A nanobody against bacterial ribosomal protein uS17

The target is the bacterial small ribosomal subunit protein uS17.

Target sequence: MEDNTIVKTQRTFTGKVSSVSGEKSVLVEVARRFQHARYHKVITRKTRYMAHDESSSCAVGDVVEIEECRPLSARKRWRVVRTLTKAAI

Starting nanobody, numbered sequentially: QVQLQESGGGLVQAGGSLRLSCAASGSVSSNNVRSWYRQAPGKQREWVATMEYRGLIINASSVEGRFTLSRDNAKNTVYLQMNSLKPEDTAVYYCNLLQNDEHYWGQGTQVTVSS

Every structure and binding outcome here comes from prediction, and none from measurement.

The first trial is Arg54His/Leu56Ile, in the binder's CDR2. Arg54 hydrogen-bonds to the target's Thr12 and Thr14 and forms a salt bridge with its Glu65, while Leu56 rests against Thr14. The predicted outlook for binding is strongly negative. No reliable complex emerges, possibly because histidine lacks arginine's reach and dependable positive charge.

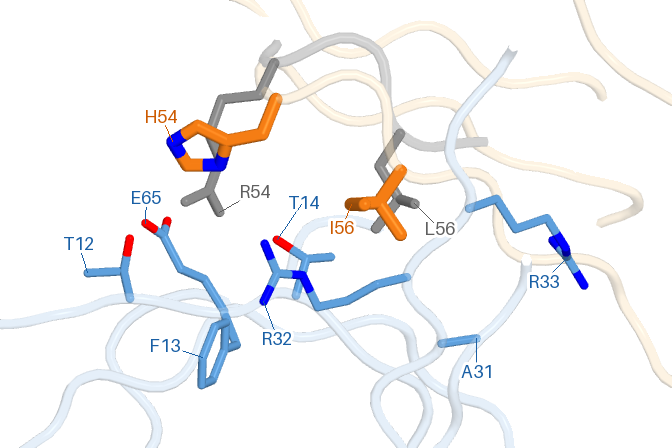
Arg54His/Leu56Ile near target Thr12, Thr14 and Glu65, with old side chains gray, new ones orange and target residues blue. These views use one predicted model apiece and draw its polar contacts as dashes; a bond that most other predictions lack is treated as absent in the text.

Glu52Asp/Ile57Pro alters the same loop, where Glu52 lies against the target's Thr14 and Ile57 grazes its Arg33. With this pair, the binder is expected to bind less tightly. Asp52 gains a hydrogen bond to Thr14, but the binder's Leu56 and Ile58 lose their packing on target Thr14 and Val63, respectively. Proline's constrained backbone may displace its neighbors.

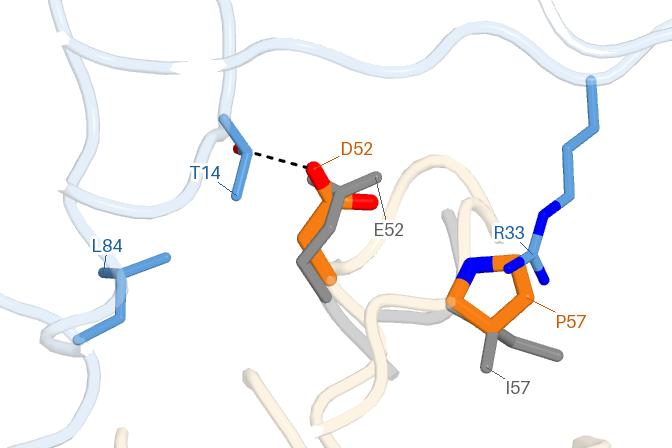
Glu52Asp/Ile57Pro with target Thr14 and Arg33.

Arg54Gln/Leu56Val changes the binder's link to target Thr12, Thr14 and Glu65, along with the leucine covering Thr14. In the model, this probably lowers affinity. Gln54 only brushes Thr12, and Val56 hardly reaches Thr14. Glutamine is polar but shorter and uncharged, which may explain why arginine's bonds are not replaced.

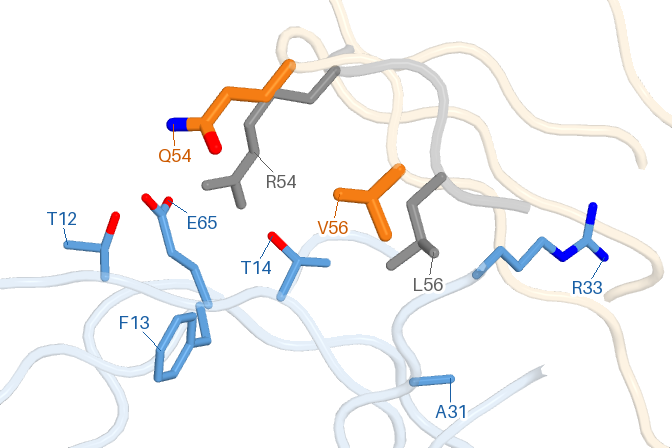
Arg54Gln/Leu56Val with target Thr12, Thr14 and Glu65.

Arg54Val/Ile57Val replaces that hydrogen-bonding arginine and the isoleucine at the edge of target Arg33. The computed affinity falls far below that of the best design so far, still the starting nanobody. The binder finds no convincing position. Valine's side chain cannot hydrogen-bond, making position 54 the likelier cause.

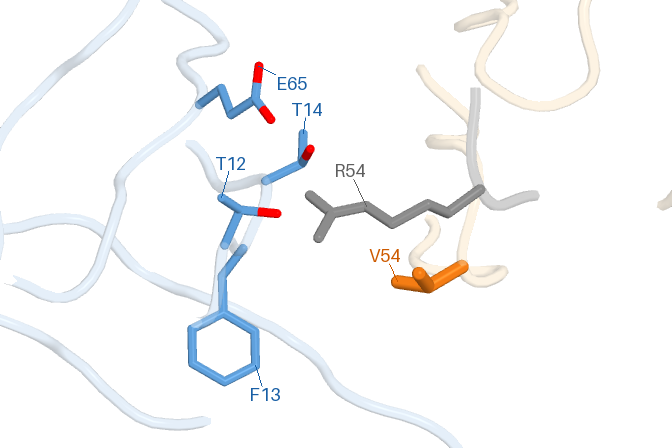
Arg54Val with target Thr12, Thr14 and Glu65.

Glu52Tyr/Asp101Glu changes the glutamate against target Thr14 and a CDR3 aspartate with no stable target contact. Its effect is to reduce predicted binding sharply. No dependable complex forms, perhaps because the space beside Thr14 cannot hold an aromatic ring.

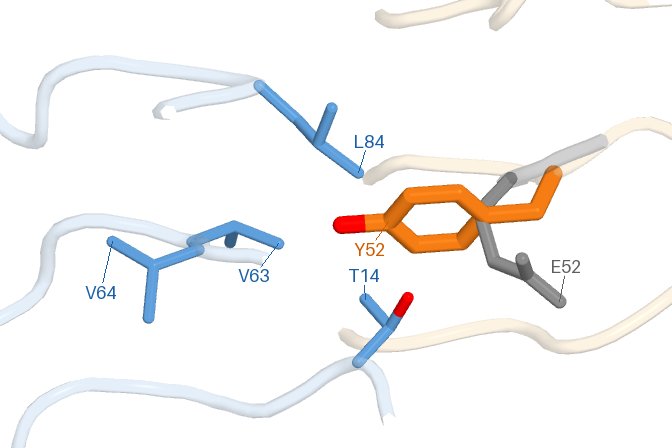
Glu52Tyr, overlaid on the earlier design's pose, with target Thr14, Val63 and Leu84.

Arg54Asn/Ile58Phe pairs a change at the arginine bonded to target Thr12, Thr14 and Glu65 with one at the isoleucine lying on Thr14 and Val63. The binding forecast is very unfavorable. The binder's placement becomes uncertain. Asparagine may be too short, phenylalanine too bulky, or both.

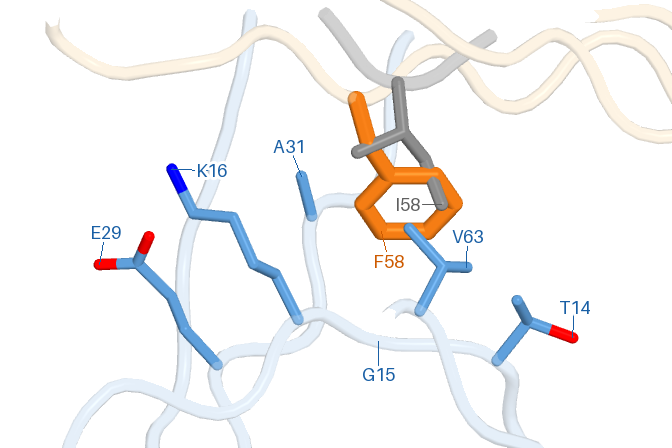
Ile58Phe with target Thr14, Gly15, Lys16 and Val63.

Val33Pro/Arg54Tyr alters a CDR1 valine that skims the target's Leu84, together with the same arginine. The binder is expected to bind far less tightly. Its position on the target is unresolved. Tyrosine cannot form the salt bridge, and proline may also distort CDR1.

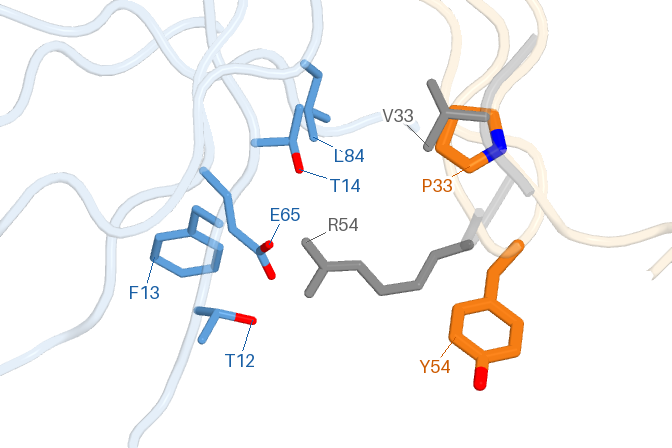
Val33Pro/Arg54Tyr, overlaid on the earlier design's pose, with target Thr12, Thr14, Glu65 and Leu84.

Tyr53Phe/Ile57Val removes the hydroxyl from a CDR2 tyrosine that hydrogen-bonds to target Glu65 and trims the isoleucine near target Arg33. According to the model, affinity probably changes little, and the pair is not kept. Phe53 leans on Glu65, while Val57 makes no lasting contact. At target Thr14, the binder's Glu52 gains a hydrogen bond and its Leu56 slips away. The tyrosine's bond appears dispensable, or at least replaceable.

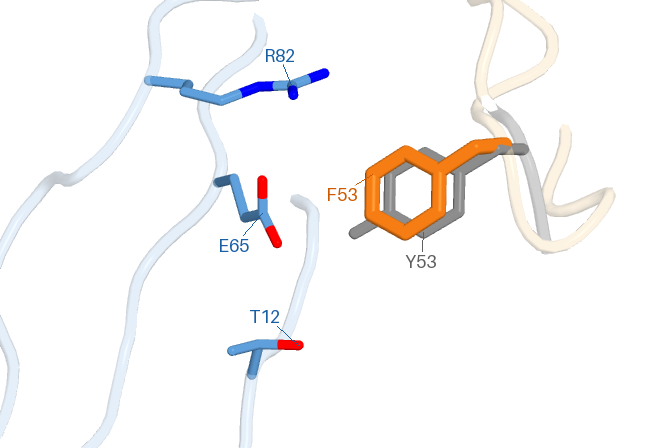
Tyr53Phe with target Thr12, Glu65 and Arg82.

Ser35Ala/Leu56Ser changes a CDR1 serine just within reach of target Thr85 and the leucine on target Thr14. The predicted affinity trails that of the best design so far. Ala35 remains marginal and Ser56 loses contact, although the binder's Thr50 gains a hydrogen bond to Thr85. The lost packing is a doubtful explanation, since it also disappeared in the previous trial without evident cost.

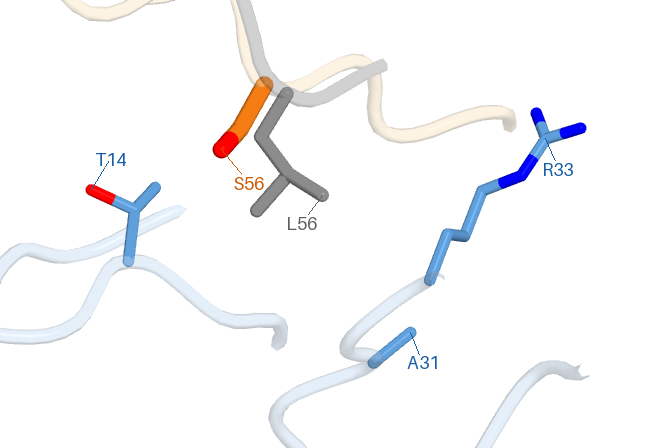
Leu56Ser with target Thr14, Ala31 and Arg33.

Tyr53His/Leu56Phe replaces the tyrosine bonded to target Glu65 and the leucine against target Thr14. The effect is to strengthen predicted binding, and this becomes the best design so far. His53 only skims Thr14, Glu65 and Arg82 of the target, and Phe56 has no steady partner. Elsewhere, the binder's Glu52 hydrogen-bonds to Thr14, and its framework Tyr37 and Arg45 gain packing on target Thr85 and Ile89, respectively. The binder may settle better as a whole, but the new side chains' own contacts do not explain the gain.

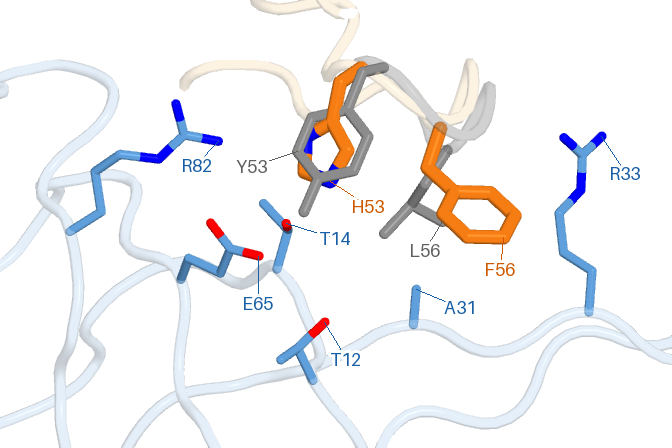
Tyr53His/Leu56Phe with target Thr14, Arg33, Glu65 and Arg82.

On this new background, Leu98Ile/Asp101Leu alters CDR3, where Leu98 sits against the target's Leu84 and Asp101 grazes its Arg82. The modelled prospects for binding are much poorer. No credible complex results. Isoleucine branches closer to the backbone and may spoil the fit between the leucines, while Leu101 removes a negative charge near Arg82.

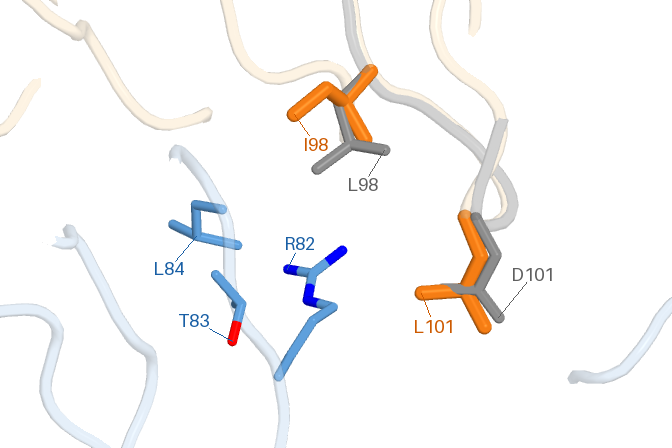
Leu98Ile/Asp101Leu, overlaid on the earlier design's pose, with target Arg82, Thr83 and Leu84.

Ser35Thr/His103Leu changes the serine close to target Thr85 and a CDR3 histidine that brushes target Leu84. With these substitutions, much weaker binding is expected. The binder cannot be placed reliably. Threonine's extra methyl might crowd the interface, but such faint original contacts offer no clear explanation.

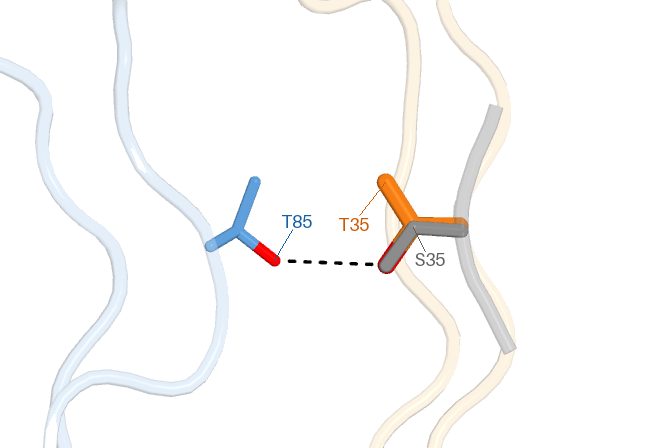
Ser35Thr with target Thr85.

Ile58Leu/Asp101Glu reshapes the isoleucine, now resting on target Lys16 and Val63, and lengthens the aspartate near target Arg82. The model suggests that this raises affinity, and both substitutions join the best design so far. Leu58 spreads over the target's Thr14, Gly15 and Val63, whereas Glu101 has no stable contact. Leucine's more distant branch may suit the surface left open by glycine, though neither change is tested alone. The tolerance of Glu101 also points to Tyr52 as the problem in Glu52Tyr/Asp101Glu.

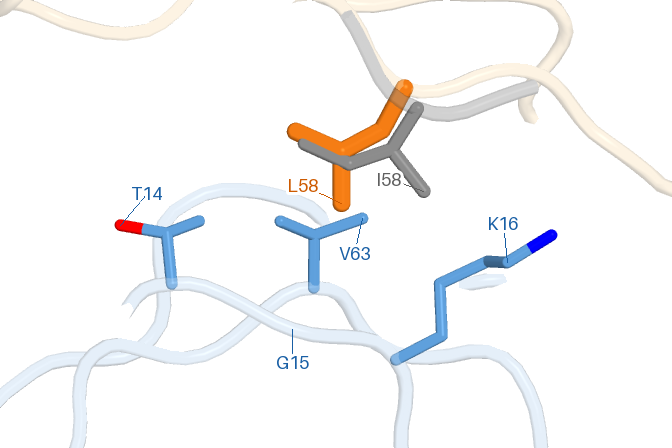
Ile58Leu with target Thr14, Gly15, Lys16 and Val63.

Leu58Tyr/His103Glu replaces that new leucine on target Thr14, Gly15 and Val63, and the histidine beside target Leu84. The computed affinity is far lower than that of the best design so far. There is no trustworthy binding geometry. Tyrosine may overfill the site, and glutamate would put a charge next to a nonpolar side chain.

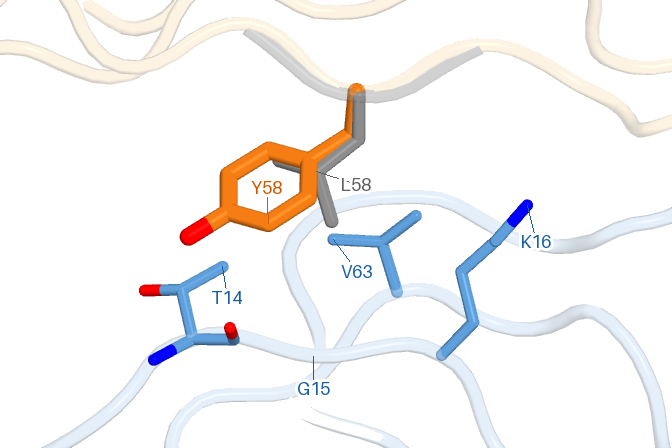
Leu58Tyr, overlaid on the earlier design's pose, with target Thr14, Gly15, Lys16 and Val63.

Arg54Tyr/Leu58His changes the same leucine and the arginine, which now hydrogen-bonds to target Thr12 and Thr14 without the salt bridge. The pair greatly reduces predicted binding. No well-defined complex remains. Arginine's hydrogen bonds may matter in their own right, but a ring at position 58 is again suspect.

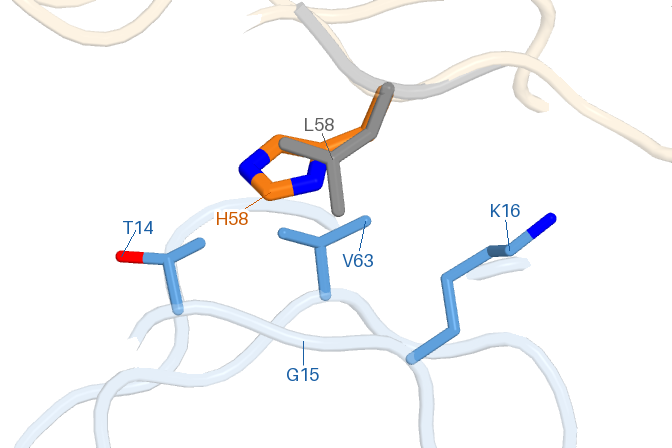
Leu58His, overlaid on the earlier design's pose, with target Thr14, Gly15, Lys16 and Val63.

Thr50Ser/Leu98Tyr alters the CDR2 threonine against target Thr85 and the CDR3 leucine against target Leu84. The predicted outlook is decidedly negative. The binder has no settled position. Serine gives up a methyl group that may be needed for packing, while tyrosine may be too large.

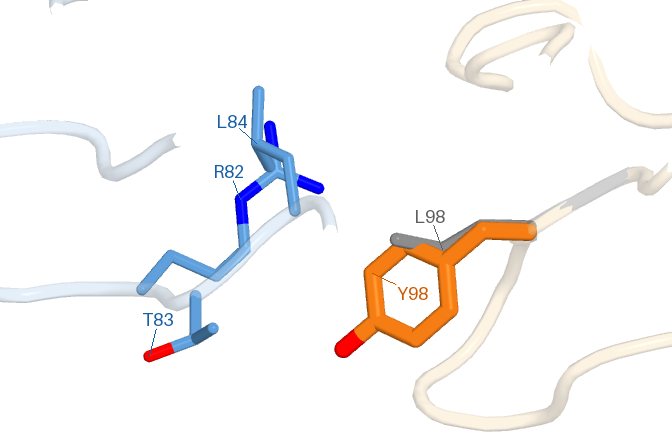
Leu98Tyr, overlaid on the earlier design's pose, with target Arg82, Thr83 and Leu84.

Val33Ile/Leu98Tyr enlarges two binder residues that now both press on target Leu84. The design is expected to bind far less tightly. Again no convincing complex appears. Tyr98 is common to this trial and the previous one, which suggests crowding at Leu84 without clearing either accompanying substitution.

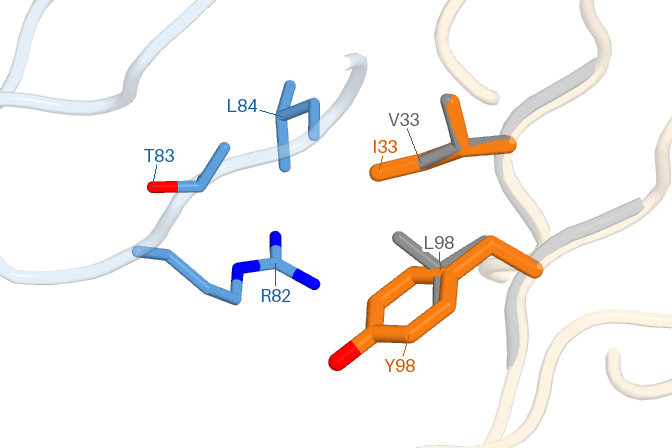
Val33Ile/Leu98Tyr, overlaid on the earlier design's pose, with target Arg82, Thr83 and Leu84.

The best design overall carries Tyr53His/Leu56Phe/Ile58Leu/Asp101Glu. It is predicted to bind better than the starting nanobody, with moderate confidence in the modelled interface.

Final sequence: QVQLQESGGGLVQAGGSLRLSCAASGSVSSNNVRSWYRQAPGKQREWVATMEHRGFILNASSVEGRFTLSRDNAKNTVYLQMNSLKPEDTAVYYCNLLQNEEHYWGQGTQVTVSS

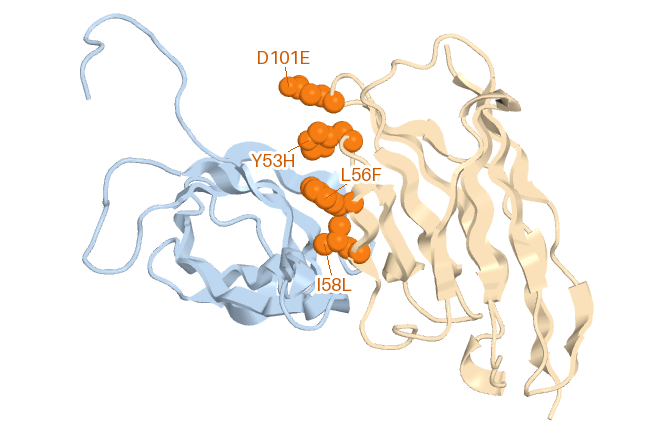
The whole final complex, with the target pale blue, the binder pale orange and side chains that differ from the start as orange spheres.

The predictions favor a binder that covers the target's strands while holding its C-terminal tail. The framework supplies that hold: binder Tyr37, Gln44, Arg45, Trp47 and Trp105 engage target residues Thr85 through Ile89 by packing and by hydrogen bonds to the backbone. Trp47 also covers target Lys16 and Val63, and the backbone of binder Asn59 bonds to Lys16. These binder positions were never varied, so their importance is inferred from contacts alone.

On the strands, the predictions favor a long, charged hydrogen-bond donor, arginine, at binder position 54, facing target Thr12 and Thr14. They favor a compact aliphatic side chain at 58, preferably leucine, over target Gly15 and Val63. Against target Leu84 and Thr85, binder Val33, Leu98 and Thr50 are best retained. Binder Glu52 suits the polar Thr14, and His53 ends up hydrogen-bonded to target Arg82. Positions 56 and 101 accept phenylalanine and glutamate without needing steady contact.

The changes to avoid are loss of Arg54, rings at 52, 58 or 98, and probably proline in the contacting loops. Even the modest Leu98Ile and Ser35Thr warrant caution. Because every trial pairs two substitutions, the firmest of these preferences are those that recur with different partners, at binder positions 54, 58 and 98.